Side-Chain Substitutions in an Antibody Fv Designed Against Poly(A) Polymerase

The target was a poly(A) polymerase from Lachnospiraceae, or possibly one domain of it.

Target sequence: MKLKKNINVQAFLETVKKCDGNVYFKTIEGDQLNLKSLLSQYILVSIIENRELIRNGIIEYSMEADAPMLAQFLE

Starting heavy-chain and light-chain variable domains: VH: QVQLVQSGAEVKKPGASVKVSCKAFGYTFTDYVLHWVRQAPGQGLEWVGWIHIALNFARYAQKFQGRVTMTRDTSISTAYMELSRLRSDDTAVYYCARDNIDVDDSYFDYWGQGTMVTVSS VL: DIQMTQSPSSVSASVGDRVTIACQASQSWLKVLNWYQQRPGKAPQLLIYKASTLASGVPSRFSGSGSGTDFTLTINSLQPEDFATYYCQQYQSLWLTFGGGTKLEIK

This is the structural model for those sequences.
């Protein structure tokens, strides 16, 4: 699943914090950011304007029950 | 020995800009986030924004979006906050504060002494 | 937009009294609440973090408790140096909100 363009990043991270499982942003370079961690949130926010990195990255979540909340941010 | 030392008081006219500095001592400057917090006379604390020193990236409270810029110079361990298009209700003491980012939590363990900015005609 | 409500806005108490200050968030999504003490004319100082953990050098007469939306700061056996304003602070997805403050006046 990919992030939609022009998402509200604060609303997305707020939703991630409400999730029961982990939520990952994976880069094409093989890096994985667990968005439950503060460091990963800072990194995501710092790169969100890099359209190439964001376009080629994916969102993964560890619990199916979290999918409905995350769907609004994914395409 | 951790210390944040801010620049001196400023008096500005409405419409001007001000740039406040915060020099860090006694720790690895690039390992932390710095926040700016202001306090109008007789009022409470108001969060302005943060800058992640290593990433050189900042985010601002909505109220200040478009008027504030936070920067840093790692060669001199100094952070800056610039507020433009000043108005009288920007009169406040401006503090820098170090964010001790643990795995789960964020809190401000060290604060600068504050910089009084007065905006008057 | 999370709102933080502190109560009372001011309190007057005597040395030796027990004082309780409340902080209420409009909604809960992180169990992270910090308390700061600000003496007149001074910068704020960290008092309590993670709702209940005392910062280094803070006397044991201070305690914090609470979870969800309701948090308290308690000062047992109030001392003259505790005359200050107290702020709660919530951390929400890289955004911060302060409570309005509680001014503690020593009678």
């Amino acid at each position: 699943m990919k992030l939609k363009k022009n998402i509200n990043v604060q609303a997305f991270l707020e939703t991630v914090k409400k999730c029961d499982g982990n939520v990952y942003f994976k880069t094409i370079e093989g890096d994985q950011l667990n968005l439950k961690s503060l460091l990963s949130q800072y990194i995501l926010v710092s790169i969100i304007e890099n359209r190439e990195l964001i376009r080629n990255g994916i969102i993964e979540y560890s619990m199916e029950a979290d999918a409905p909340m995350l769907a609004q941010f994914l395409e | 020995q951790v210390q944040l030392v801010q620049s001196g008081a400023e008096v500005k006219k409405p419409g001007a800009s001000v740039k406040v500095s915060c020099k860090a001592f006694g720790y690895t400057f690039t390992d932390y986030v710095l926040h700016w917090v202001r306090q109008a006379p007789g009022q409470g604390l108001e969060w302005v924004g943060w800058i992640h020193i290593a990433l050189n990236f900042a985010r601002y409270a909505q109220k200040f979006q478009g008027r504030v810029t936070m920067t840093r110079d790692t060669s001199i361990s100094t952070a800056y906050m610039e507020l433009s298009r000043l108005r009288s209700d920007d009169t406040a003491v401006y503090y820098c504060a170090r964010d001790n980012i643990d795995v789960d939590d964020s809190y401000f363990d060290y604060w600068g002494q504050g910089t009084m900015v007065t905006v008057s005609s | 937009d999370i709102q933080m409500t502190q109560s009372p806005s001011s309190v007057s108490a005597s040395v030796g009294d027990r004082v309780t200050i409340a902080c209420q968030a409009s909604q809960s999504w992180l169990k992270v609440l910090n308390w700061y003490q600000q003496r007149p004319g001074k910068a704020p100082q960290l008092l309590i973090y993670k709702a209940s953990t005392l910062a280094s050098g803070v006397p044991s007469r201070f305690s914090g408790s609470g979870s969800g939306t309701d948090f308290t700061l308690t000062i047992n056996s109030l001392q003259p140096e505790d005359f200050a304003t107290y702020y709660c602070q919530q951390y929400q997805s890289l955004w911060l909100t302060f409570g309005g403050g509680t001014k503690l006046e020593i009678k």

The site on the target comprised two helical stretches, Val9 to Lys18 and Leu38 to Ile48, along with the loop residues Lys36 and Ser37. Numbering runs sequentially along each chain and follows no antibody scheme.

All structures and changes in binding were computed predictions, with no measurement to confirm them. Each design was compared with its parent, the best design up to that point.

Design 1. The heavy-chain substitution R59I replaced a CDR-H2 arginine that lay against target Val45. Relative to the parent, the predicted outcome was a loss of binding. No reliable pose emerged, so the new contacts were unknown. The branched isoleucine may have lacked the reach or polar tip of arginine, which was retained.

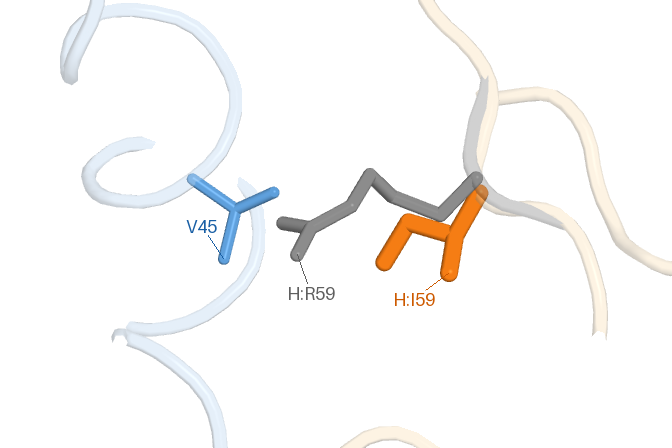
Heavy-chain R59I is overlaid on the parent's pose near target Val45, with the old side chain gray, the new one orange and target residues blue. Dashes in these pictures mark polar contacts in a single prediction; the text goes by what most predictions agree on, which may be fewer bonds.

Design 2. Heavy-chain V33G removed a CDR-H1 side chain that rested on target Tyr42. Predicted binding worsened, and the valine stayed. The complex could not be modelled with confidence, but glycine plausibly left a gap beside the aromatic ring.

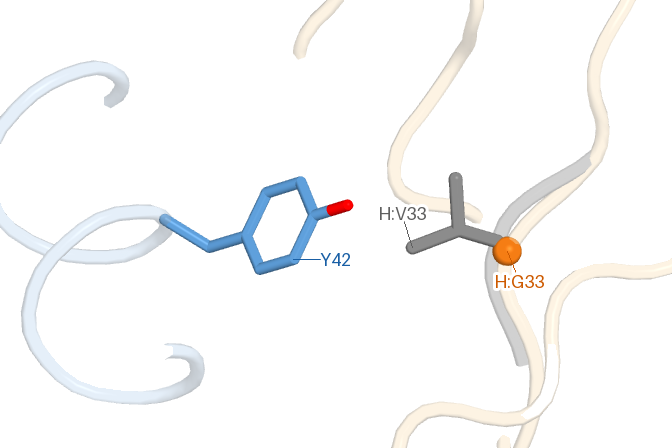
Heavy-chain V33G is overlaid on the parent's pose beside target Tyr42.

Design 3. Heavy-chain D102P changed a CDR-H3 aspartate that only grazed target Leu38. Computed binding was lower, and the substitution was dropped. With no dependable pose, contacts could not explain the loss. Proline restricts the backbone and may have distorted the loop.

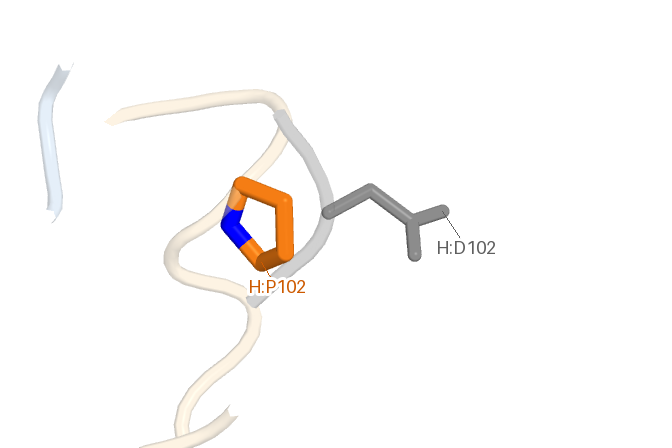
Heavy-chain D102P is shown with no target residue near enough to draw.

Design 4. Light-chain Y91L exchanged a CDR-L3 tyrosine that contacted target Leu38. According to the prediction, this made the antibody better at holding the target, and the design became the parent. Leucine kept the contact, while heavy-chain Val103 gained packing against target Ser37 and a backbone-to-backbone hydrogen bond with target Leu38. The smaller side chain may have let CDR-H3 settle closer.

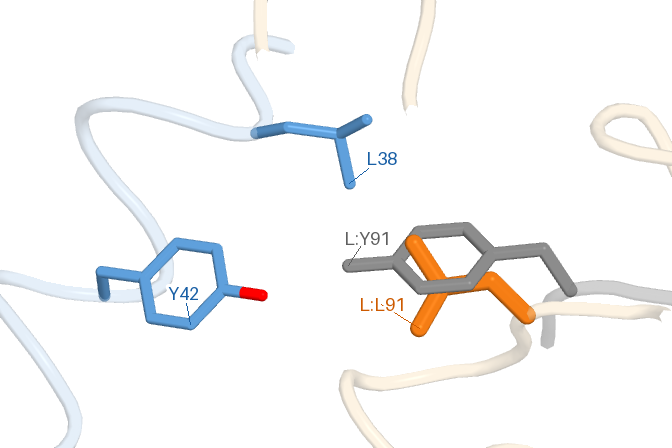
Light-chain Y91L is shown with target Leu38 and Tyr42.

Design 5. Heavy-chain F57S replaced a CDR-H2 phenylalanine lying across target Val45 and Ser46. Introducing serine was predicted to raise binding, and it was carried forward. Serine still touched target Ser46. New hydrogen bonds joined heavy-chain Arg59 to the backbone of target Val45 and heavy-chain Asp99 to target Tyr42, and heavy-chain Ile101 packed against target Leu38. Removing the ring probably allowed a closer fit, outweighing the packing lost by heavy-chain His52 on target Tyr42 and heavy-chain Val103 on target Ser37.

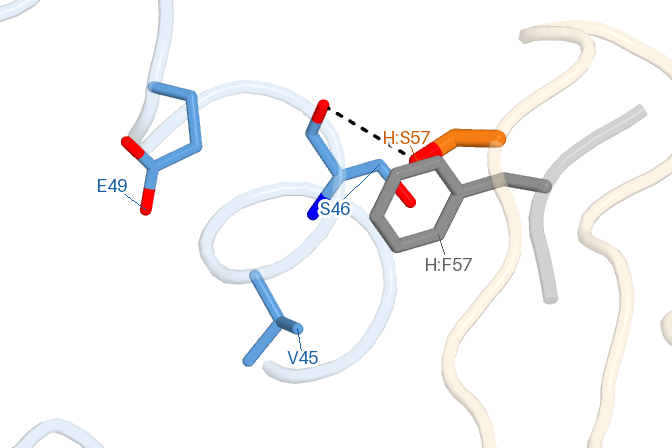
Heavy-chain F57S is shown with target Val45, Ser46 and Glu49.

Design 6. Light-chain L91Y restored tyrosine in place of the leucine touching target Leu38. The expected effect was weaker binding, so leucine remained. Tyrosine kept that contact and added packing and a hydrogen bond to target Tyr42. Heavy-chain His52 also regained target Tyr42, and light-chain Ser93 bonded to the backbone of target Glu14. These gains did not explain the loss, showing that more contacts need not mean a better fit.

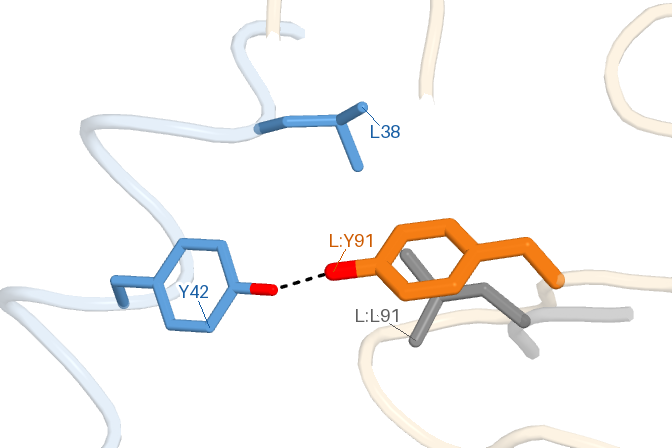
Light-chain L91Y is shown with target Leu38 and Tyr42.

Design 7. Light-chain L94S shortened a CDR-L3 leucine nestled among target Gln41, Tyr42 and Val45. The predicted outcome was a large loss of binding, and the parent stood. No trustworthy pose was obtained. A small polar serine presumably could not fill this largely nonpolar patch.

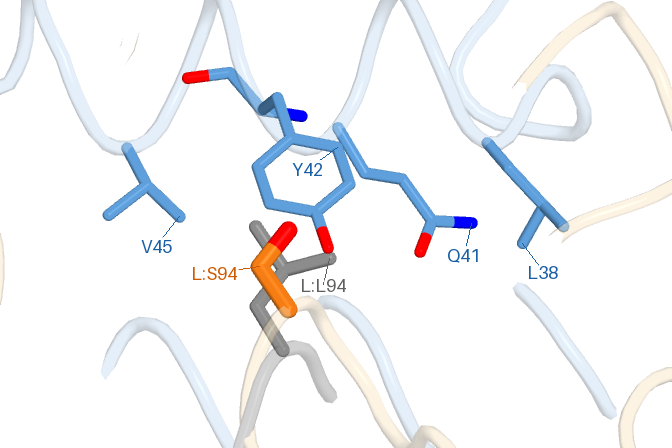
Light-chain L94S is shown with target Leu38, Gln41, Tyr42 and Val45.

Design 8. Heavy-chain H35L replaced a CDR-H1 histidine in marginal contact with target Tyr42. Modelled binding worsened sharply, so histidine was kept. The variant's placement was uncertain, and so faint a contact did not account for the size of the loss. The histidine may have supported neighbouring loops or provided a polar partner near the tyrosine hydroxyl.

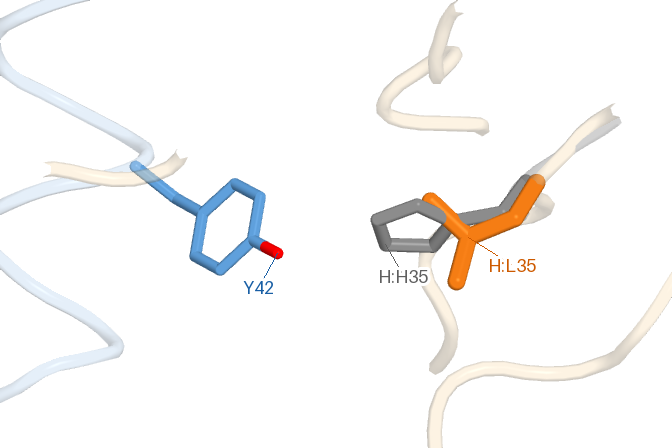
Heavy-chain H35L is shown with target Tyr42.

Design 9. Heavy-chain H52L changed a CDR-H2 histidine that brushed target Tyr42, Ile43 and Ser46. Predicted binding was higher, and this design became the parent. Leucine packed against target Tyr42 and Ile43, whose hydrophobic surfaces probably suited it better than a polar ring. In exchange, heavy-chain Leu55 lost its packing on target Ile43 and Ser46, as did light-chain Trp95 on target Gln10.

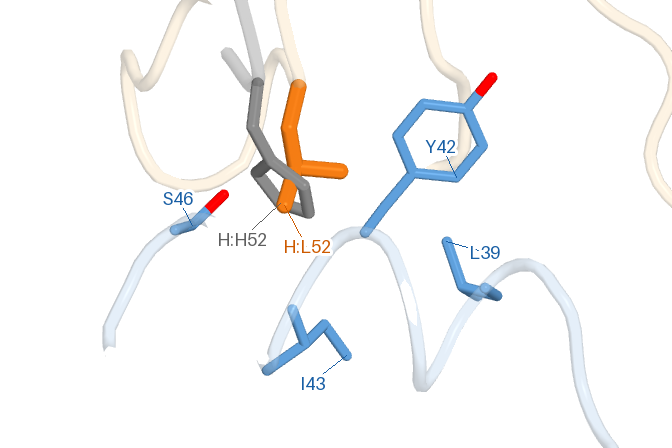
Heavy-chain H52L is shown with target Leu39, Tyr42, Ile43 and Ser46.

Design 10. Light-chain L94Y put an aromatic ring in place of the leucine against target Gln41, Tyr42 and Val45. By the prediction, the antibody became far worse at holding the target, and the design was set aside. Tyrosine kept target Tyr42 and Val45 but traded Gln41 for Leu13, while light-chain Ser93 lost its packing on target Gln10. The ring was probably too bulky to sit as leucine had.

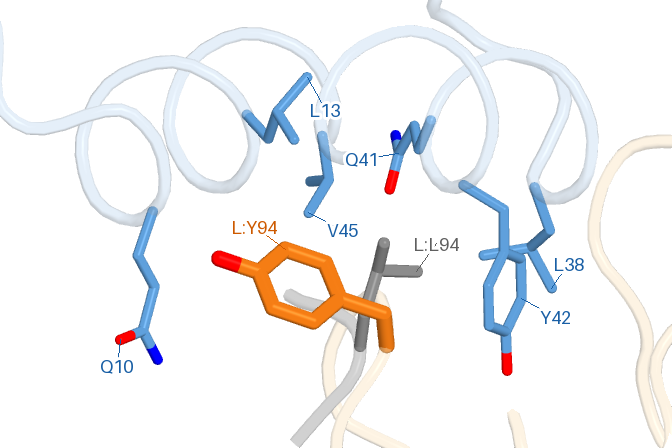
Light-chain L94Y is shown with target Leu13, Gln41, Tyr42, Val45 and nearby residues.

Design 11. Heavy-chain V103G was combined with light-chain W29I and V32D in CDR-L1. The heavy-chain valine had shared a backbone hydrogen bond with target Leu38, the tryptophan had rested on target Lys18, and the light-chain valine had made no lasting contact. Together the substitutions were predicted to raise binding, and all were kept. Glycine preserved the backbone bond, isoleucine found no stable partner, and aspartate formed a salt bridge with target Lys17. Light-chain Leu30 and Trp95 gained packing on target Lys17 and Gln10, respectively, while light-chain Leu91 lost its packing on target Leu38 and light-chain Gln92 its hydrogen bond to target Glu14. The charge pairing may have helped, but no substitution could be credited alone.

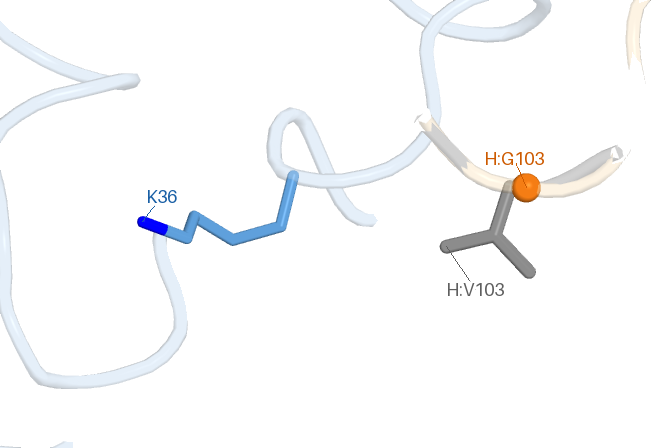
Heavy-chain V103G is shown with target Lys36.

Design 12. Heavy-chain H35E accompanied light-chain Q92N and L94H. In the parent, the histidine hydrogen-bonded to target Tyr42, the glutamine touched target Glu14, and the leucine met target Gln41, Tyr42 and Val45. The combination was expected to weaken binding greatly and was discarded. It gave no credible pose. Burying a charge or making a hydrophobic contact polar could have been costly, but the effects could not be separated.

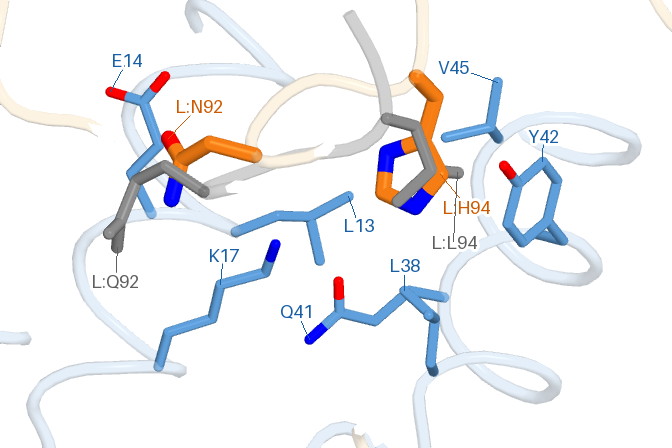
Light-chain L94H and Q92N are shown with target residues including Glu14, Gln41, Tyr42 and Val45.

Design 13. Heavy-chain S57Y enlarged the serine that by then both touched and hydrogen-bonded to target Ser46. The computed outcome was a loss of binding, so serine stayed. Tyrosine lay across target Val45 and Ser46 without that bond, and heavy-chain Arg59 lost its bond to the backbone of target Val45. Like phenylalanine earlier, the ring seemed to obstruct close polar contacts.

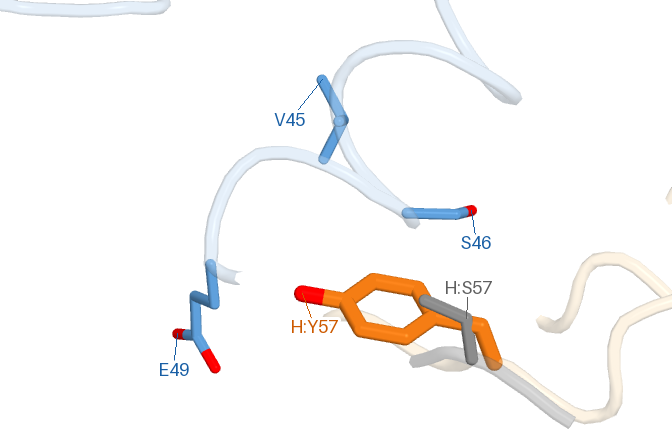
Heavy-chain S57Y is shown with target Val45, Ser46 and Glu49.

Design 14. Light-chain L94Y recurred in the newer parent, where leucine still contacted target Gln41, Tyr42 and Val45. Predicted binding worsened, and leucine was again retained. Tyrosine reached target Gln10, Leu13, Tyr42 and Val45, and light-chain Ser93 bonded to target Gln41, but heavy-chain Leu52 lost its packing on target Tyr42. The added bulk may have disturbed the fit of both chains.

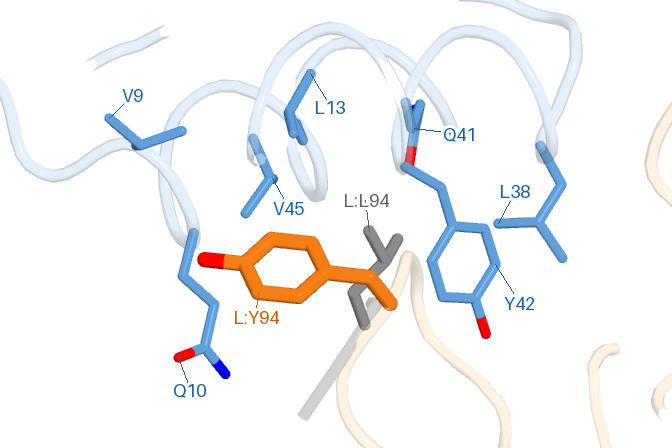
Light-chain L94Y is shown with target Gln10, Leu13, Gln41, Tyr42, Val45 and nearby residues.

Design 15. Heavy-chain G103A added a methyl group to the glycine whose backbone bonded to target Leu38. Computed binding was about steady, and the parent was unchanged. Alanine made no persistent contact, and light-chain Leu30 lost its packing on target Lys17. New packing of heavy-chain Ser106 against target Leu38 may have compensated.

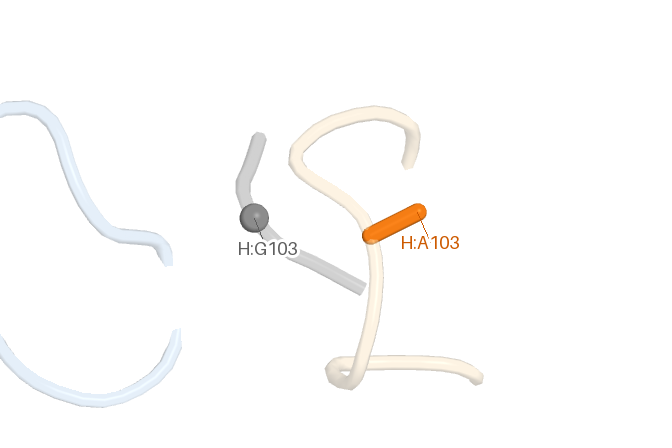
Heavy-chain G103A is shown with no target residue within drawing range.

Design 16. Light-chain Q92F replaced the CDR-L3 glutamine resting against target Glu14. According to the prediction, the antibody became better at holding the target, and the substitution was kept. Phenylalanine spread across target Glu14, Lys17 and Lys18, and its backbone hydrogen-bonded to target Lys17. Light-chain Ser93 also gained a bond to target Glu14. The ring probably benefited from the nonpolar stems of these charged side chains.

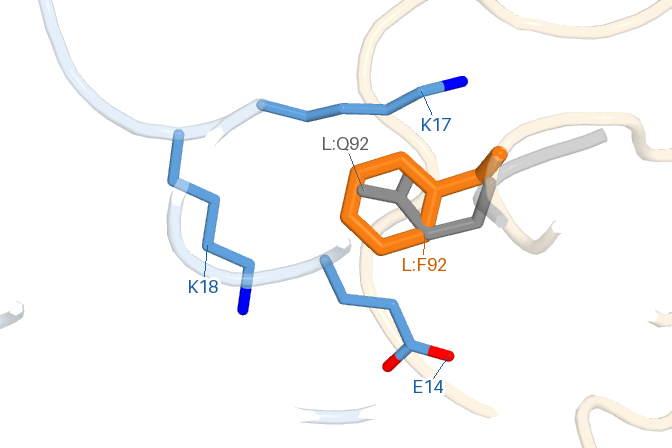
Light-chain Q92F is shown with target Glu14, Lys17 and Lys18.

Design 16 was the best of the series, with predicted binding far better than that of the starting design. It carried heavy-chain H52L, F57S and V103G, and light-chain W29I, V32D, Y91L and Q92F.

Final sequences: VH: QVQLVQSGAEVKKPGASVKVSCKAFGYTFTDYVLHWVRQAPGQGLEWVGWILIALNSARYAQKFQGRVTMTRDTSISTAYMELSRLRSDDTAVYYCARDNIDGDDSYFDYWGQGTMVTVSS VL: DIQMTQSPSSVSASVGDRVTIACQASQSILKDLNWYQQRPGKAPQLLIYKASTLASGVPSRFSGSGSGTDFTLTINSLQPEDFATYYCQQLFSLWLTFGGGTKLEIK

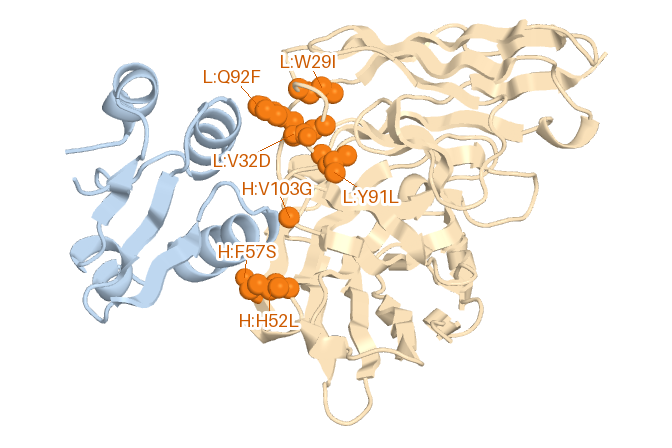
The whole final complex shows the target in pale blue and the antibody in pale orange, with side chains that differ from the start as orange spheres.

Overall, the predictions favored a binder that surrounded target Tyr42 and its helical neighbours. Heavy-chain Val33, Trp50, Leu52 and Ile101 and light-chain Leu94 supplied hydrophobic packing, while heavy-chain His35 and Asp99 hydrogen-bonded to the tyrosine. Near target Val45 and Ser46, the preferred pair was a small polar serine at heavy-chain 57 and a long arginine at heavy-chain 59. Leucine was favored over tyrosine at light-chain 91, and heavy-chain 103 accepted either glycine or alanine.

On the other helix, the predictions favored an aromatic ring at light-chain 92, lying over target Glu14, Lys17 and Lys18. An acidic residue at light-chain 32 complemented target Lys17, although its benefit was never isolated. They disfavored aromatic rings at heavy-chain 57, serine or tyrosine at light-chain 94, glycine at heavy-chain 33, proline at heavy-chain 102, and aliphatic replacements for heavy-chain His35 or Arg59.